Side-chain changes in a minibinder against LCA_0842

The target was the UPF0637 protein LCA_0842 from Latilactobacillus.

Target sequence: MFTRADFEIFDDPTLKGRLNKIYTELDPKFEVFGAQLQNELAVATNREFTLHIAKHLRRFKNPPMNTWMALSESSRGYKMMPHFEVGFGDDRIFVWFALMAEMPDKTDYAPLLASQSEKLLSDFTDYDLSYDHMTKQKFPMSPDNLQLIQDKFAKTKKGEWLLGKVYLKDNPLFDHPEELMADIQTTLLKMVPLYELINAK

Starting binder sequence: MEPREGESEFDFLFRYALENMDEYFAFLAGGPGLAAFGLDPEDDNRTEDEDLAILEAFYDYFEEQQQ

Structure prediction before any mutation:
């Protein structure tokens, strides 16, 4: 499945070369794993998720520094609603439950997420937080970091709410691909109850 | 180029762009590409509708170039 060798696609400095490697070497892995997660999410939620795979169709100069798959309840996209992501940067795999800046209804979600702070601190002690999916910056779960993320999401136009895990490529799990894939799946599925709560409105 | 049996519109247009990648990049950079859509080249994959629209525009543009 995902292996440490998969990061070698980022060694290609060219737009065309990197995109071809993404499409032929990594995207097929997203198709297989994404279909598996679609099934697991359907079982866990009784909801139908659509798999979206980043194709980087706007790039004409700079090669992408990240690539990913997303799972959302819409066939039209994912950035305008709560969704799950699994992806690669040049030095990590990232797994996110994400509410992005583009969402028109951030003000409806912010108080719901804030109301869950005690449970988040209890259940996700080993998880990471972020307020910006475009950067490598991540914040380990803590009361101060959770408050920071929630303030960014509630009070700024560009603030985002991301919960998940970052697997740096020196993580020993990359020496055990089956264990890595199982850990990623467990990480994502543990966030399903939170997904269900905020999508109940 | 022709759609394969069972190939979605998106998958066909994506394959068309892949088989003409250099022309596709030139289309985005200088032609009626991203400027016609008001899109940011650093912001990948905002919606399927935007992706499909870009691919359709390239198909129409490049078919015209080959006549």
């Amino acid at each position: 499945m995902f292996t440490r060798a998969d990061f070698e696609i980022f060694d290609d400095p060219t737009l065309k070369g990197r995109l071809n490697k993404i499409y032929t070497e990594l995207d097929p892995k997203f198709e297989v794993f994404g279909a598996q997660l679609q099934n697991e999410l359907a079982v866990a939620t009784n909801r139908e998720f659509t798999l979206h795979i980043a194709k980087h169709l706007r790039r004409f100069k700079n090669p992408p520094m990240n690539t990913w798959m997303a799972l959302s309840e819409s066939s039209r996209g994912y950035k305008m609603m709560p969704h799950f992501e699994v992806g690669f940067g040049d030095d990590r795999i990232f797994v996110w439950f994400a509410l992005m800046a583009e969402m028109p209804d951030k003000t409806d979600y912010a108080p719901l997420l804030a109301s869950q702070s005690e449970k988040l601190l209890s259940d996700f002690t080993d998880y990471d937080l972020s307020y910006d999916h475009m950067t490598k910056q991540k914040f380990p779960m803590s009361p101060d970091n959770l408050q920071l993320i929630q303030d960014k999401f509630a009070k700024t136009k560009k603030g985002e709410w991301l919960l998940g895990k970052v697997y740096l490529k020196d993580n020993p799990l990359f020496d055990h691909p089956e264990e890595l894939m199982a850990d990623i799946q467990t990480t994502l599925l543990k966030m399903v109850p939170l997904y269900e709560l905020i999508n109940a409105k | 180029m022709e759609p394969r049996e069972g190939e979605s519109e998106f998958d066909f247009l994506f394959r068309y762009a892949l088989e003409n990648m250099d022309e596709y990049f030139a289309f985005l950079a200088g032609g009626p590409g991203l400027a016609a859509f008001g899109l940011d080249p650093e912001d990948d994959n905002r919606t399927e509708d935007e992706d499909l629209a870009i691919l359709e525009a390239f198909y129409d543009y490049f078919e015209e170039q080959q006549q």

All structures and changes in binding described here were predicted by computation, and none was measured.

The first variant carried F37R and was predicted to bind better than the starting binder. Neither Phe37 nor Arg37, in the binder's third helix, made a steady contact with the target, so the contacts did not explain the gain. This variant became the template, the best design so far, on which further mutations were made.

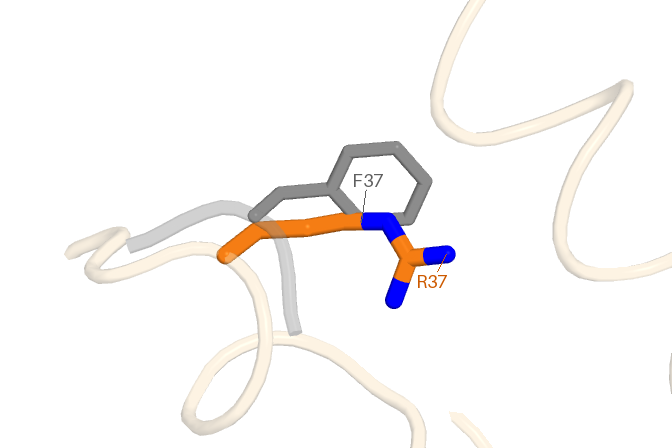
F37R, with no target residue near enough to draw; close-ups show the old side chain in gray, the new in orange and target residues in blue. These views use one predicted model apiece and draw its polar contacts as dashes; only those that persist from model to model count as bonds in the text.

L34V, also in the third helix, left predicted binding about the same. Leu34 had rested against the target's Arg58 and Phe60, whereas the shorter valine reached neither, suggesting that these contacts contributed little. The template kept its leucine.

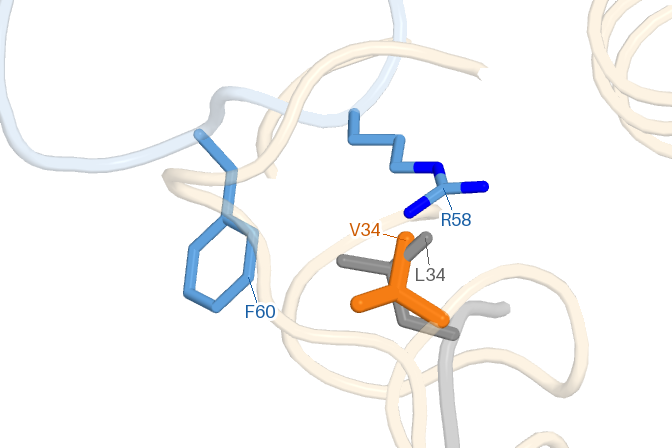
L34V beside target residues Arg58 and Phe60.

With M21P, F25Y, N45F and R46L together, the modelled interaction became weaker. In the binder's second helix, Pro21 and Tyr25 both lost contact with the target's Leu19. In the loop before the fourth helix, two positions traded partners: Phe45 took over Arg46's place against the target's Trp68, Tyr78, Lys79, Met100 and His133, while Leu46 met the target's Arg58, as Asn45 had. Arg46's salt bridge to the target's Glu85 disappeared. Either region could have accounted for the decline.

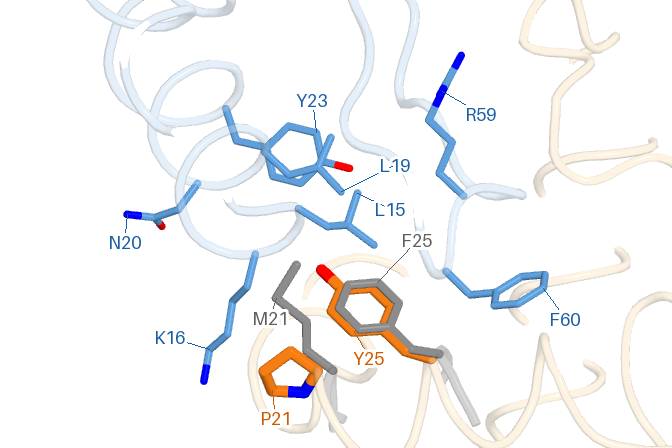
F25Y and M21P near target residues including Leu15, Lys16, Leu19 and Phe60.

The loop mutation L39Y gave a variant predicted to bind worse than the template. Both leucine and tyrosine lay against the target's Arg58, so no lost contact explained the result, although the larger ring may have fitted less comfortably.

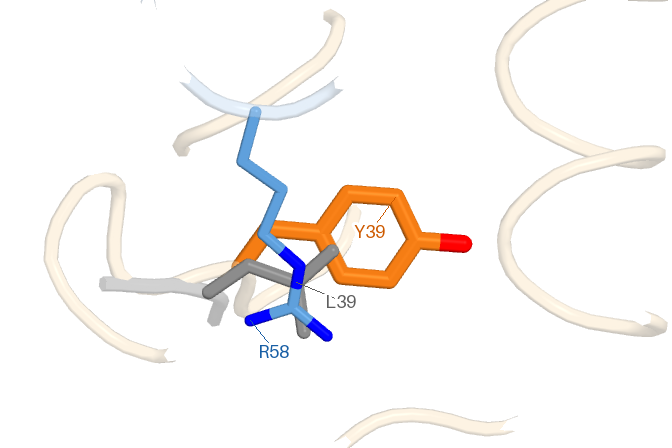
L39Y beside the target's Arg58.

Combining F10L, Y24H, D44T and E48N made the modelled interaction far weaker, and the binder could no longer be placed reliably. In the template, Phe10 had only grazed the target, but Tyr24 had hydrogen-bonded to the backbone of the target's Leu57. Asp44 had touched the target's Trp68, and Glu48 had shared a backbone hydrogen bond with the target's Arg76. Histidine may have been too short to replace the tyrosine hydroxyl, though its effect was not isolated.

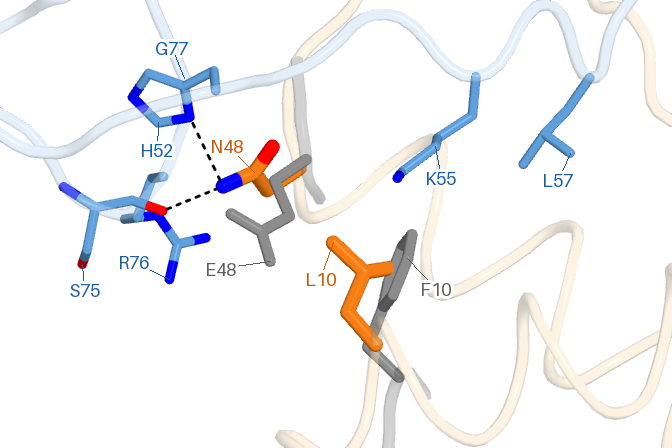
E48N and F10L with target residues including His52, Lys55, Leu57 and Arg76.

A variant bearing F25I, E48Q and E50Q was predicted to bind worse. Ile25 still met the target's Leu15 and Phe60 but not Lys16 or Leu19, which the phenyl ring had also covered. In the fourth helix, Gln48 lost the backbone hydrogen bond to the target's Arg76, and neutral Gln50 could not keep the salt bridge to the target's Arg58. Nonpolar and polar losses may both have mattered.

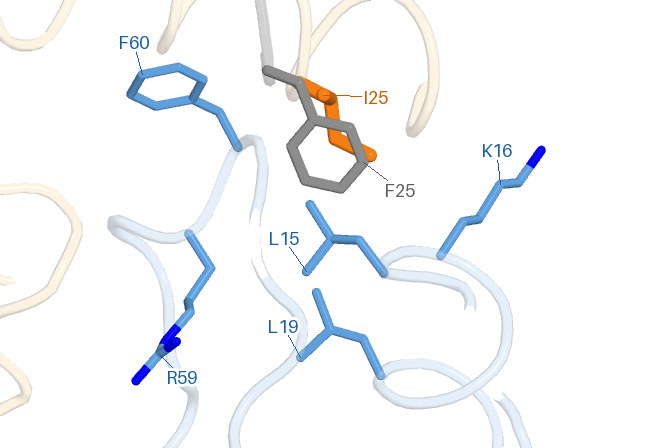
F25I among target residues Leu15, Lys16, Leu19, Arg59 and Phe60.

Y24F, P41W and D44M together weakened the modelled interaction greatly, leaving no dependable arrangement of the complex. Phenylalanine lacked the hydroxyl that Tyr24 could offer to the backbone of the target's Leu57. Pro41 and Asp44, formerly against the target's Phe60 and Trp68 respectively, gave way to larger, nonpolar residues that may have reshaped the binder's loop.

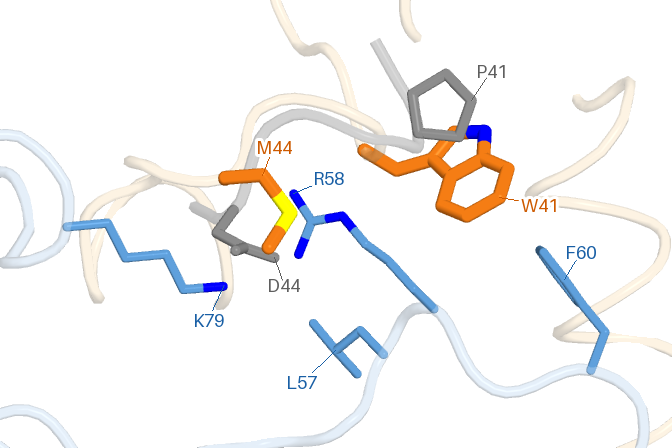
P41W and D44M with target residues Leu57, Arg58, Phe60 and Lys79, the old binder overlaid on the new pose.

The variant with D51M alone, in the fourth helix, was predicted to bind far worse. Asp51 had sat against the target's Leu57, a neighbor that might seem to suit methionine, yet the variant had no trustworthy placement on the target. That contact did not explain so large an effect; perhaps a polar side chain was needed to support the local structure.

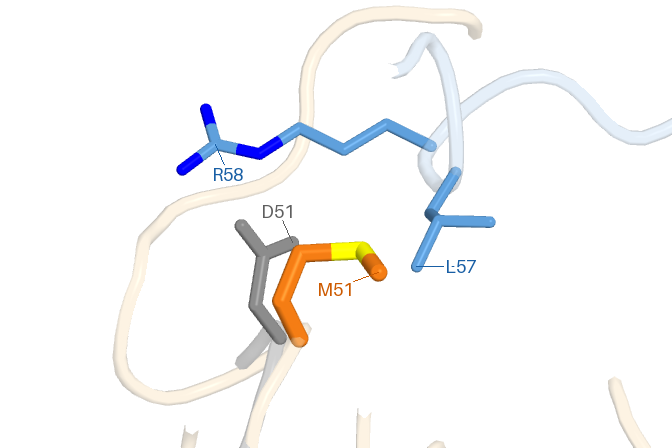
D51M near target residues Leu57 and Arg58, the old binder overlaid on the new pose.

For F14V, A29I and D44N, the modelled interaction was much weaker and the binder's position uncertain. Phe14, in the first helix, had spanned the target's Tyr23, Lys55 and Leu57, a surface that valine probably could not cover. Isoleucine added bulk where Ala29 had met the target's Phe60, and Asn44 removed a charge near the target's Trp68. Their separate costs remained unknown.

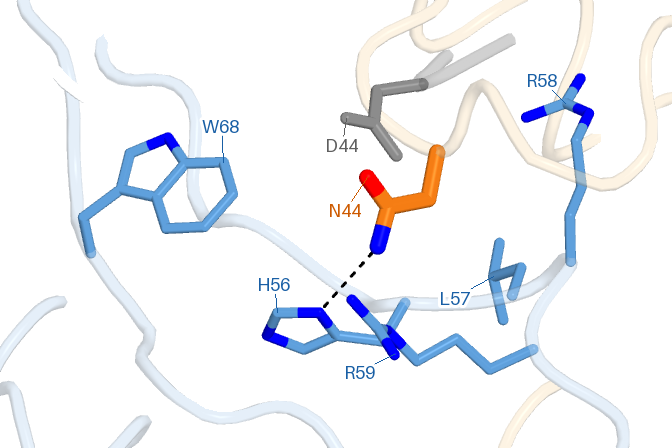
D44N with target residues His56, Leu57, Arg58, Arg59 and Trp68.

On its own, F25Y weakened the modelled interaction. Tyr25 retained the target's Leu15, Lys16 and Phe60, but both it and the binder's Met21 lost the target's Leu19. New contacts from the binder's Thr47 to the target's Arg76 and Gly77 did not compensate. The added hydroxyl probably disturbed a largely nonpolar fit, and tyrosine, like isoleucine, failed to cover the whole patch.

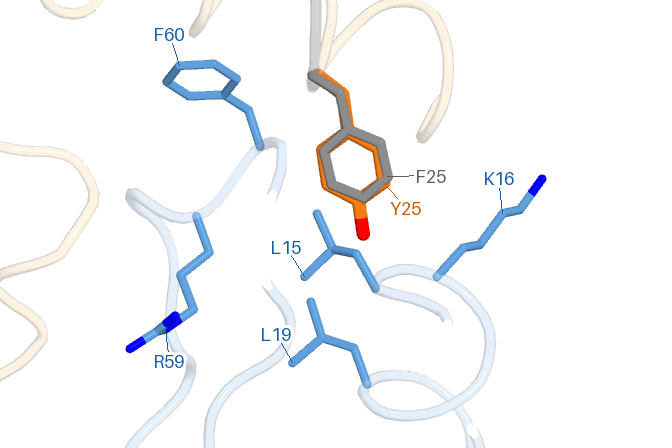
F25Y among target residues Leu15, Lys16, Leu19, Arg59 and Phe60.

The variant combining F14L, N45D, R46M and I54F was predicted to bind worse. Leu14 kept the target's Lys55 but lost its Tyr23 and Leu57. Met46 gave up arginine's broad contact around the target's Trp68 and the salt bridge to its Glu85, joining Phe54 against the target's Arg58. Asp45 gained hydrogen bonds to the target's Lys79 and His133 but lay near its like-charged Glu102. Lost aromatic coverage and charge repulsion may have outweighed the gains.

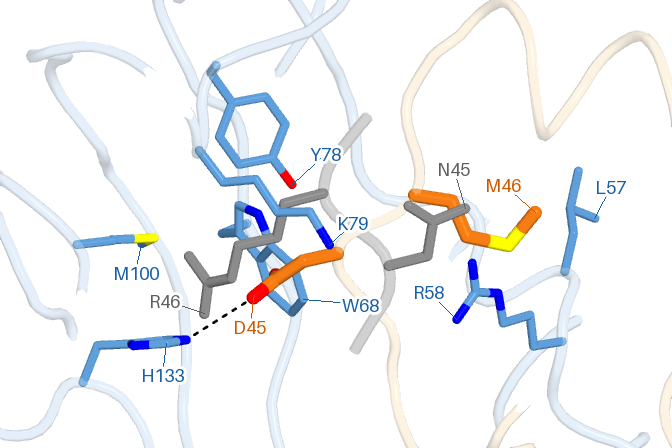
R46M and N45D with target residues including Arg58, Trp68, Lys79 and His133.

A29M, in the second helix, gave worse predicted binding. Methionine touched the target's Phe60 just as alanine had and found no additional partner. The contacts left the cause open, but the site may have had room only for a small side chain.

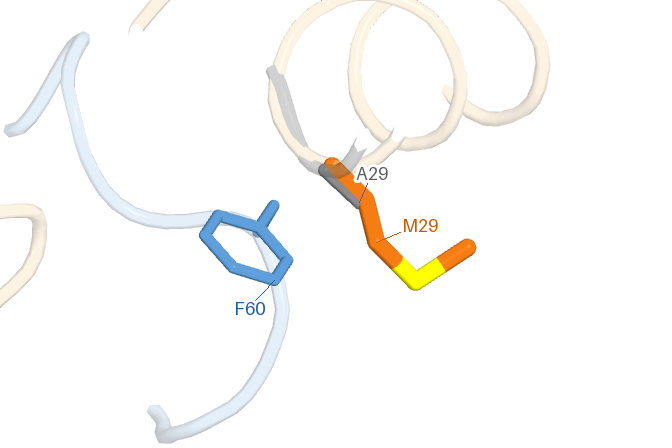
A29M beside the target's Phe60.

With R46L, E48P and I54L, the modelled interaction became stronger. Leu54 settled against the target's Leu57, which isoleucine had only brushed. Leu46 moved to the target's Arg58, and the binder's Asn45 reached the target's Lys79. Pro48 stayed against the target's Arg76 without the backbone hydrogen bond. Closer nonpolar packing may have offset the loss of that bond and of Arg46's contacts, though no mutation could be credited alone. All three entered the template.

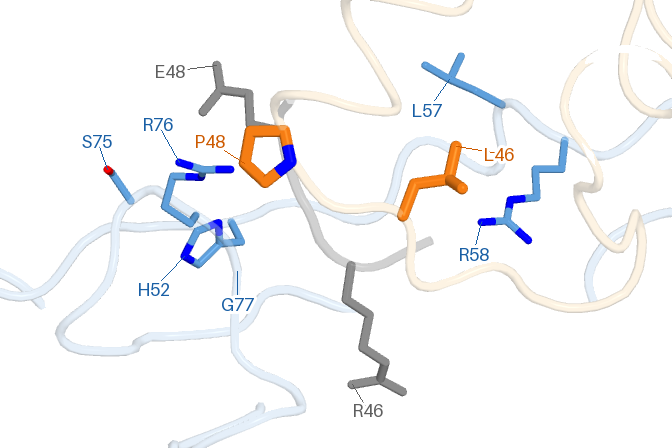
R46L and E48P with target residues including His52, Leu57, Arg58 and Arg76, the old binder overlaid on the new pose.

Adding M21Y, E42D, T47D and P48F led to worse predicted binding. Met21 had touched the target's Lys16, Leu19 and Asn20, of which tyrosine kept only Lys16. Asp42 gained a salt bridge to the target's Arg59 and a hydrogen bond to its Asn62, Phe48 restored the backbone bond to the target's Arg76, and Asp47 made little contact. Meanwhile, the binder's Asp40 and Asp43 lost contacts with the target's Arg58. The new polar bonds apparently did not repay these losses.

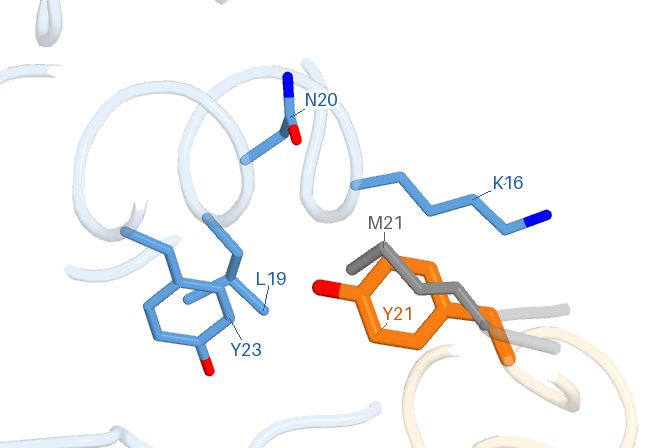
M21Y near target residues Lys16, Leu19, Asn20 and Tyr23.

A17M, L39G, N45S and D51Q together strengthened the modelled interaction. Ser45 added a hydrogen bond to the target's Arg58, which Gly39 scarcely reached, and Met17 lightly touched the target's Tyr23 and Leu57. Gln51 stayed against the target's Leu57, consistent with that position needing polarity rather than charge. The binder's Glu42 gained contact with the target's Arg59 and Asn62, while Leu34 of the binder lost its contacts. Glycine may have let the loop settle differently, but its share was not isolated. All four mutations were kept.

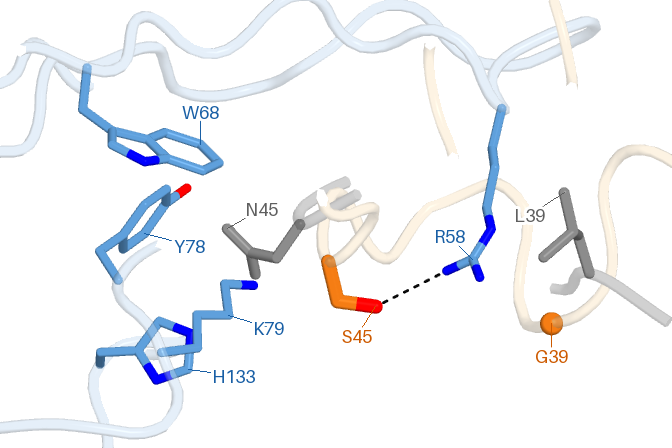
N45S and L39G with target residues Arg58, Trp68, Tyr78, Lys79 and His133.

This last template was the best design overall. It carried A17M, F37R, L39G, N45S, R46L, E48P, D51Q and I54L, had a confidently modelled interface, and was predicted to bind far better than the starting binder.

Final binder sequence: MEPREGESEFDFLFRYMLENMDEYFAFLAGGPGLAARGGDPEDDSLTPDEQLALLEAFYDYFEEQQQ

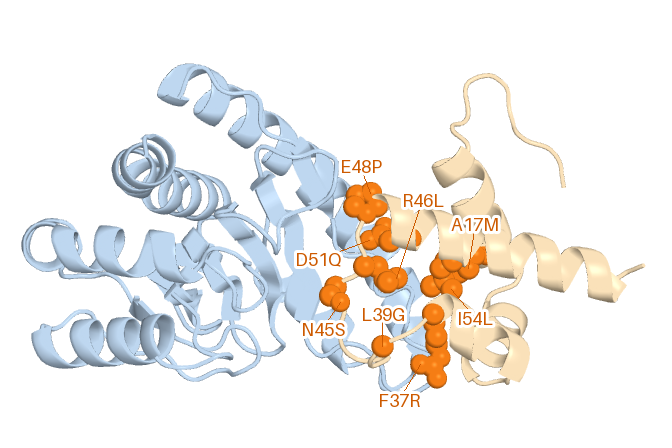
The whole final complex, with the target in pale blue, the binder in pale orange and side chains that differ from the start as orange spheres.

The predictions favored a binder with a closely fitted, largely nonpolar face: Phe14 against the target's Tyr23 and Leu57, Met21 and Phe25 over the target's Lys16 and Leu19, and a small Ala29 beside the target's Phe60. Tyr24 and Asp44 hydrogen-bonded to the target's backbone at Leu57 and His56 respectively, and seemed worth keeping, although neither was mutated alone. The binder's acidic Asp22, Asp43 and Asp49 paired with the target's Lys16, Lys79 and Arg76. Arginine was preferred at binder position 37, and the favored combinations placed a small polar residue at 45, leucines at 46 and 54, and a polar residue at 51 around the target's Leu57 and Arg58. The predictions disfavored tyrosine at binder positions 25 and 39, methionine at 29 and especially at 51, and combinations that shrank Phe14 or replaced Met21.